# Binder mutations against a bacterial helix-turn-helix protein

Target, a bacterial helix-turn-helix protein: MIPSLITPIEVQSQLAQRFKMLRLSAGYKRSTLSKRAGVSESSLKRFENSGEISLRNLLRLTHSIGHLQDFNSLFQLPDATSLAELKENIEKKTPKRGRF

Starting minibinder: SNLAEEVRVILDLPPDEARRGFAELIAREPGNEIIRRLSDLYLRFEAIPPDDEAESGDSEELDAAIDAEINRLIRELENQ

The predicted pose of the binder on its target:
Amino acid sequence: MIPSLITPIEVQSQLAQRFKMLRLSAGYKRSTLSKRAGVSESSLKRFENSGEISLRNLLRLTHSIGHLQDFNSLFQLPDATSLAELKENIEKKTPKRGRF
Amino acid sequence: SNLAEEVRVILDLPPDEARRGFAELIAREPGNEIIRRLSDLYLRFEAIPPDDEAESGDSEELDAAIDAEINRLIRELENQ
Repeated sequence: MIPSLITPIEVQSQLAQRFKMLRLSAGYKRSTLSKRAGVSESSLKRFENSGEISLRNLLRLTHSIGHLQDFNSLFQLPDATSLAELKENIEKKTPKRGRF
Repeated sequence: SNLAEEVRVILDLPPDEARRGFAELIAREPGNEIIRRLSDLYLRFEAIPPDDEAESGDSEELDAAIDAEINRLIRELENQ
């Protein structure tokens, strides 16, 4: 069970370990997957060790292993169970510009 | 600092480009020993054999140790 108050570093580590398990489950060596993704083997090793990676290379890796769709749920507006509430929030509360 | 962010970008580049990136940083910051150390660690990290599933645990431990030191040095660079 993952605590709701985890840190960015903890999320990096979790993503790295989950990705490593997906690679190993699929049977790929690092050299094979890095070539498929167009990402250097050094970058893949670094990601699996500490979670450090650019967004571009993370997306290339996840695409190469067939998991790019995992990003579909990220950053969606919360709680779309009420269409009327969502429309009201978009029309009244969603700013067109940052305020800070 | 901006230098730490440049190092992060370099570390995601293909090996030939990364080596050139470190060379450029060293030339721009000739007195910065952290950058020289990062370049040396990168070269060691790149030289480790590619197939980590064929070795015991020694190569993976070395990879992790080098990566940890790289990350420590990047944080040190941020504090300059």

All structures and binding changes here are computed predictions, not experimental observations.

## Helix 1 and the flanks of the interface

Step 1. What is the binding outcome of D12->W in binder helix 1 with E53->K in the loop before helix 4?

Prediction: A reduction from the starting design, our first incumbent. D12 hydrogen-bonds to target S54 and, through its backbone, N57, while E53 only grazes target K29. The variant cannot be placed reliably. Bulk at the polar site or added positive charge could be responsible.

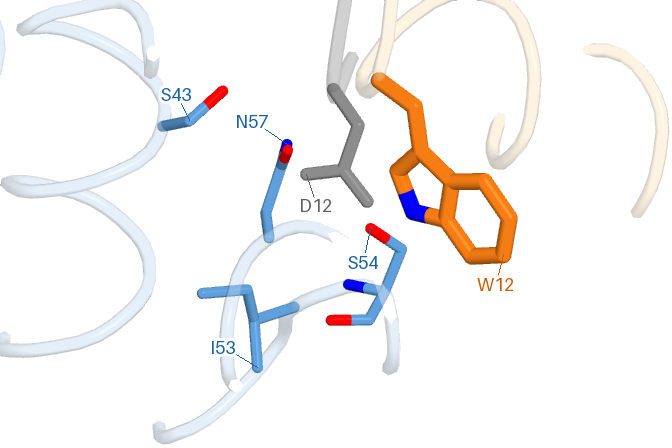
D12->W overlaid on the earlier pose near target S43, S54 and N57, with the old side chain gray, the new one orange and target residues blue. These views use one predicted model apiece and draw its polar contacts as dashes; the text goes by what most predictions agree on, which may be fewer bonds.

Step 2. Does L11->E, in binder helix 1, give a stronger binder, a weaker binder or no change?

Prediction: A weaker binder. L11 rests against target R46, and its backbone hydrogen-bonds to target S43. Glutamate could in principle pair with arginine, but no dependable pose emerges, suggesting that leucine's fit matters more.

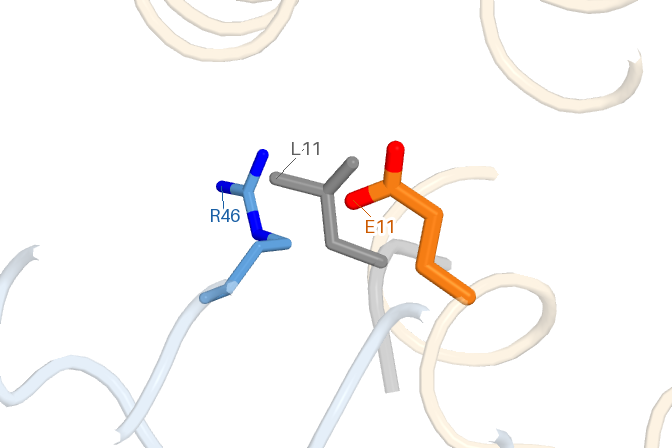
L11->E beside target R46.

Step 3. Is the L11->D variant better, worse or a tie?

Prediction: Worse. The shorter acid also leaves the binding mode uncertain. Aspartate probably cannot replace leucine's nonpolar contact with target R46, and it favors helices less.

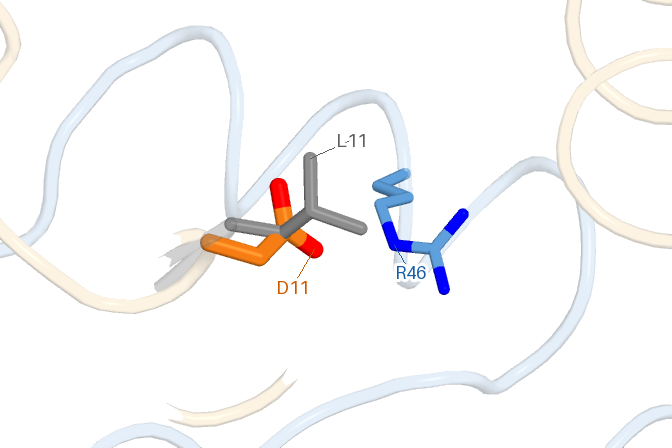
L11->D overlaid on the earlier pose beside target R46.

Step 4. Does E53->D in the binder's loop, with A64->D in helix 4, retain, exceed or fall short of the incumbent's binding?

Prediction: It falls short. E53 and A64 merely brush target K29 and N49, respectively, yet the variant has no trustworthy pose. Such faint contacts do not explain the loss.

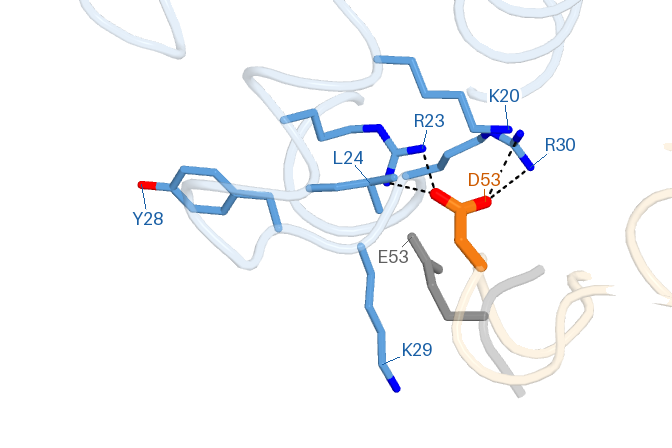
E53->D near target R23, K29 and R30.

Step 5. Does the L11->F variant bind more tightly than the incumbent?

Prediction: No, binding is weaker. Phenylalanine keeps the position beside target R46 nonpolar, but its placement is as doubtful as that of the acids. Leucine's size and shape seem to count, beyond hydrophobicity alone.

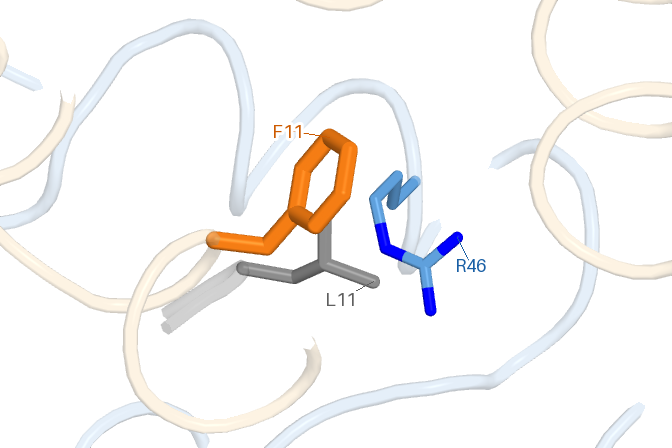
L11->F beside target R46.

Step 6. What does D12->R do to binding?

Prediction: It weakens binding. Aspartate's hydrogen bonds to the side chain and backbone of target S54 give way to an unresolved pose. Arginine is long and cannot accept hydrogen bonds as a carboxylate does. Together with the tryptophan variant, this suggests a site suited to a small acceptor.

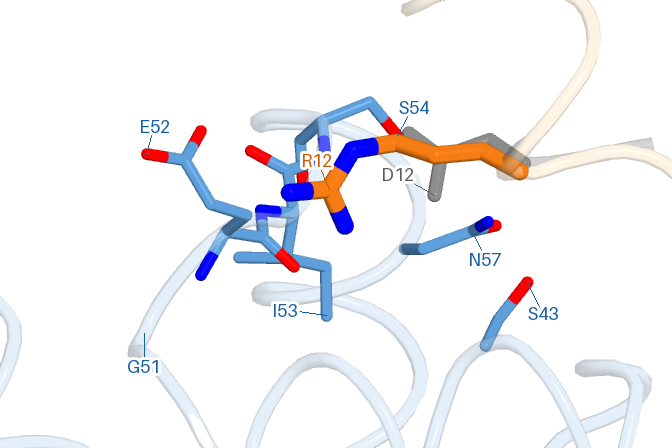
D12->R overlaid on the earlier pose near target S43, S54 and N57.

## Around the target's S42–R46 helix

Step 7. What is the binding outcome of P50->Q in the binder's loop with I74->V in helix 4?

Prediction: No meaningful shift. Q50 keeps proline's contact with target E41 and hydrogen-bonds to target K45 and, through its backbone, R30. Binder D51 gains bonds to target S31, while V74 loses a faint touch on target R46. The extra bonds bring no net benefit, and the incumbent stays.

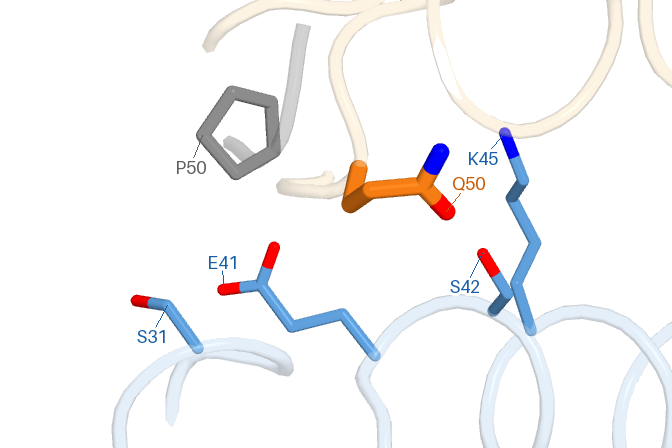
P50->Q near target S31, E41 and K45.

Step 8. Does F45->M, in binder helix 3, give a stronger binder, a weaker binder or no change?

Prediction: A stronger binder, which becomes the incumbent. Both side chains lie against target S42, K45 and R46, with a backbone hydrogen bond to K45. Binder P15 and Y42 newly reach target S40 and S42, respectively, while binder L11 and D12 lose some contacts. Flexible methionine may let the surfaces settle together better than a rigid ring does.

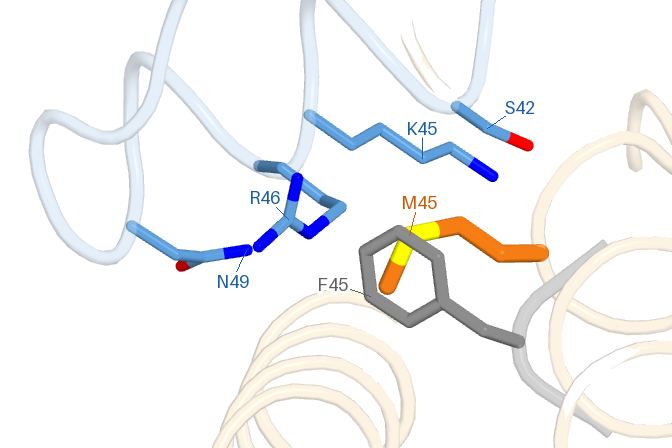
F45->M against target S42, K45 and R46.

Step 9. Is P14->Q, in the loop after binder helix 1, with D63->L in helix 4 better, worse or a tie?

Prediction: Better, and both mutations carry forward. Q14 hydrogen-bonds to the backbone of target G38, which proline only skimmed, and binder L13 gains a backbone bond to target S40. L63 gives up a salt bridge to target K45 but still leans on it, plausibly suiting lysine's hydrocarbon stem. Neither mutation can be credited alone.

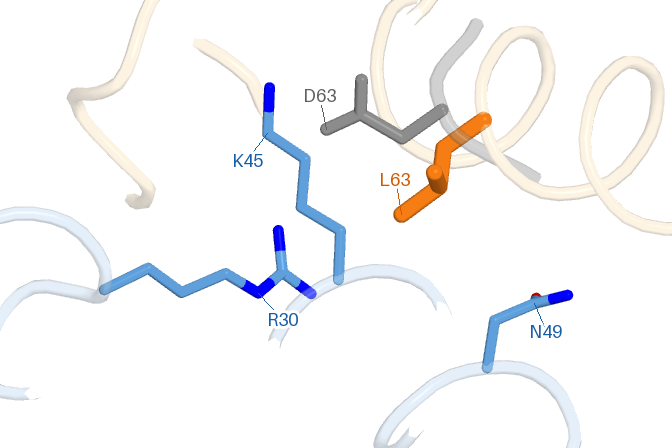
D63->L near target R30, K45 and N49.

Step 10. Does L13->V, in that same loop, retain, exceed or fall short of the incumbent's binding?

Prediction: It falls far short, with no credible pose. L13 meets target S40 through a backbone hydrogen bond, so its side chain probably acts indirectly. Leucine may hold the loop in a shape that valine cannot support.

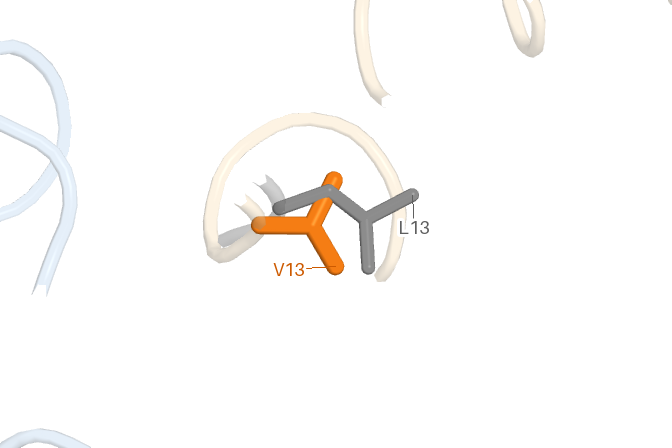
L13->V overlaid on the earlier pose, with no target residue close enough to draw.

Step 11. Does P50->Q with I70->Q, in binder helix 4, bind more tightly than the incumbent?

Prediction: No, binding is much weaker. Q50 again touches target E41 and hydrogen-bonds to K45, while position 70 remains at the fringe of target R46. However, binder M45 and D67 no longer nestle against R46, and binder D12 loses a bond to target S43. Removing a nonpolar side chain may unsettle helix 4, though the pair leaves the cause open.

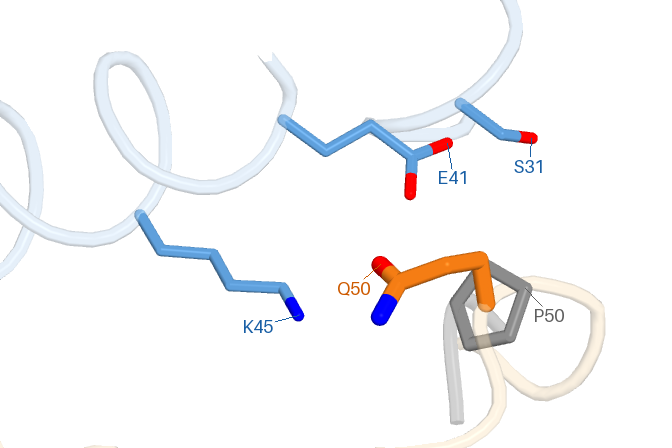
P50->Q near target S31, E41 and K45.

Step 12. What does M45->F, with D52->Y in the binder's loop, do to binding?

Prediction: It weakens binding. F45 touches target S42, K45 and R46, whereas the incumbent's methionine now rests only on R46. Y52 loses aspartate's slight contact with target K29, and binder D12 loses its bond to target S43. This agrees with step 8's preference for methionine, although tyrosine may contribute.

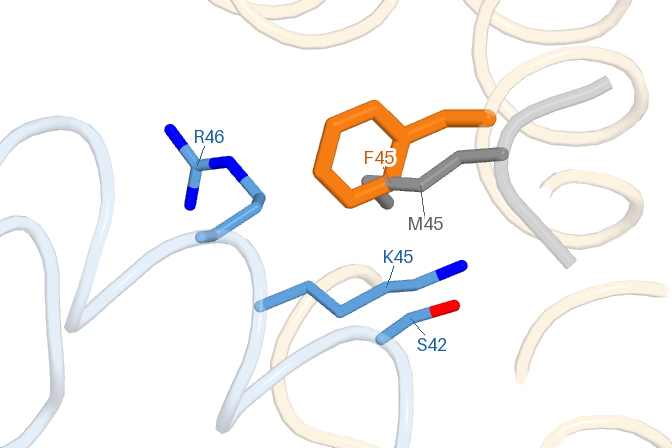
M45->F against target S42, K45 and R46.

## The binder's loops and neighboring helices

Step 13. What is the binding outcome of L13->K with Q14->L?

Prediction: A large reduction. The incumbent's loop hydrogen-bonds to target S40 and G38, but the variant's position is unclear. Leucine's side chain cannot make glutamine's bond to G38, and lysine may disturb the loop as valine seems to. Either could suffice.

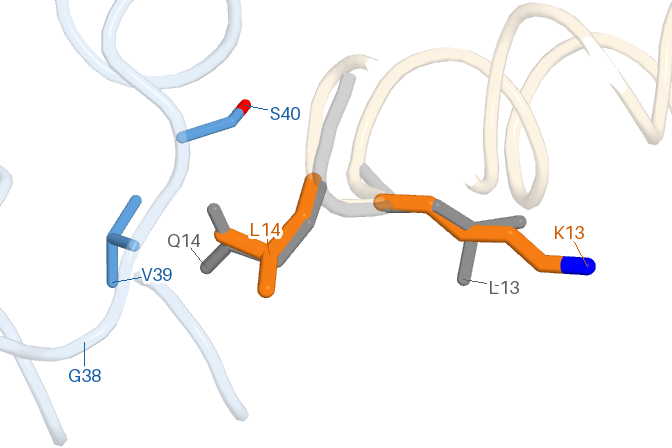
L13->K and Q14->L overlaid on the earlier pose near target G38, V39 and S40.

Step 14. Does I74->V alone give a stronger binder, a weaker binder or no change?

Prediction: A much weaker binder. Only a marginal contact with target R46 disappears, too little to explain the drop. The same mutation was part of a tie in step 7, so its effect may depend on the surrounding sequence.

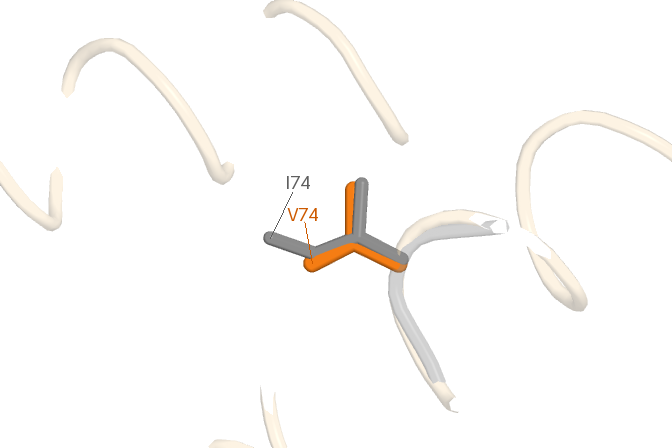
I74->V with the old binder overlaid on the new pose and no target residue close enough to draw.

Step 15. Is I48->L with D52->P, both in the loop after binder helix 3, better, worse or a tie?

Prediction: Better, and both join the incumbent. L48 keeps the backbone bond to target K45, and position 52 trades a light touch on target K29 for one on R30. Binder P50 now sits against target E41, and binder D51 hydrogen-bonds to target S31. Proline may steady the loop, but leucine's share cannot be separated.

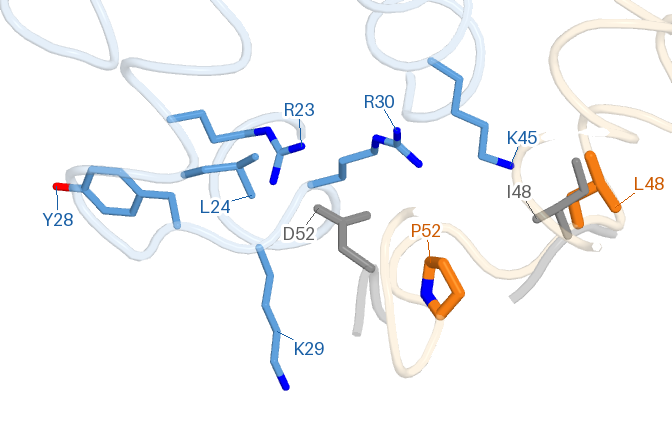
I48->L and D52->P near target K29, R30 and K45.

Step 16. Does E55->P, further along that loop, retain, exceed or fall short of the incumbent's binding?

Prediction: It retains it, and the incumbent stays. Proline forfeits salt bridges to target K20, R23 and R30, but also removes a negative charge near target E48, while binder P50 gains contact with target S31. These effects may offset each other.

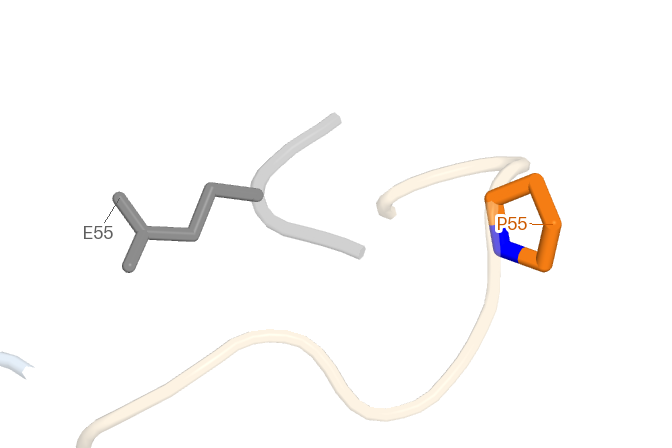
E55->P with the old binder overlaid on the new pose and no target residue close enough to draw.

Step 17. Does D67->S with I74->M, both in binder helix 4, bind more tightly than the incumbent?

Prediction: No, binding is far weaker. D67 forms a salt bridge with target R46 and hydrogen bonds with N49 and S50; short, neutral serine only touches N49. Neither residue at 74 holds a lasting target contact. Losing the acid is a plausible cause, but step 14 shows that position 74 is sensitive too.

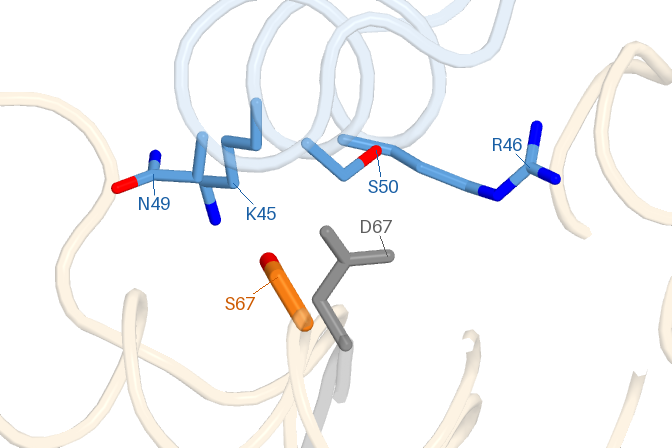
D67->S near target R46, N49 and S50.

Step 18. What does M45->S, with N71->K in binder helix 4, do to binding?

Prediction: It weakens binding greatly, leaving no reliable pose. M45 lies along target R46, and N71 hydrogen-bonds to target R46 and S50. Serine offers little packing surface and lysine brings positive charge toward arginine, so both could hurt.

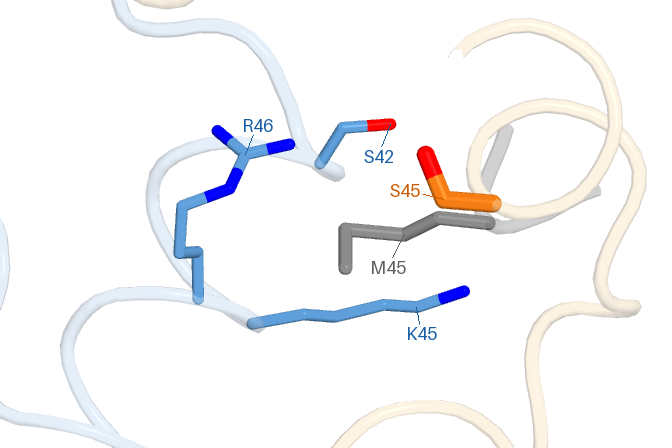
M45->S near target S42, K45 and R46.

## What this target wants

The best design comes from step 15. It carries P14->Q, F45->M, I48->L, D52->P and D63->L, and is predicted to bind far better than the start, with a confidently modelled interface.

Final sequence: SNLAEEVRVILDLQPDEARRGFAELIAREPGNEIIRRLSDLYLRMEALPPDPEAESGDSEELLAAIDAEINRLIRELENQ

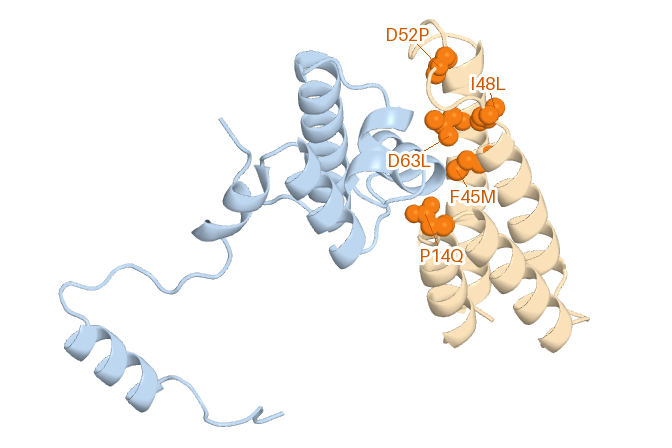
The final complex, with the target pale blue, the binder pale orange and side chains that differ from the start as orange spheres.

Around target K45, R46, N49 and S50, the predictions favor flexible, nonpolar binder M45 beside acidic D67 and polar N71, with L63 accommodated against the lysine. Along target G38, S40, S43 and S54, they favor leucines at binder 11 and 13, a small acceptor at 12 and, more tentatively, glutamine at 14.

The binder loop containing L48 and P52 presents D51 to target R30 and S31. Binder E55 and E60 complement the basic patch around target K20, although E55 appears dispensable.

The predictions argue against acids or phenylalanine at binder 11, large residues at 12, and valine at 13 or 74. Paired mutations also caution against serine at 45 or 67 and lysine at 71. Even binder residues with little side-chain contact to the target can matter, so avoid treating them as free to change.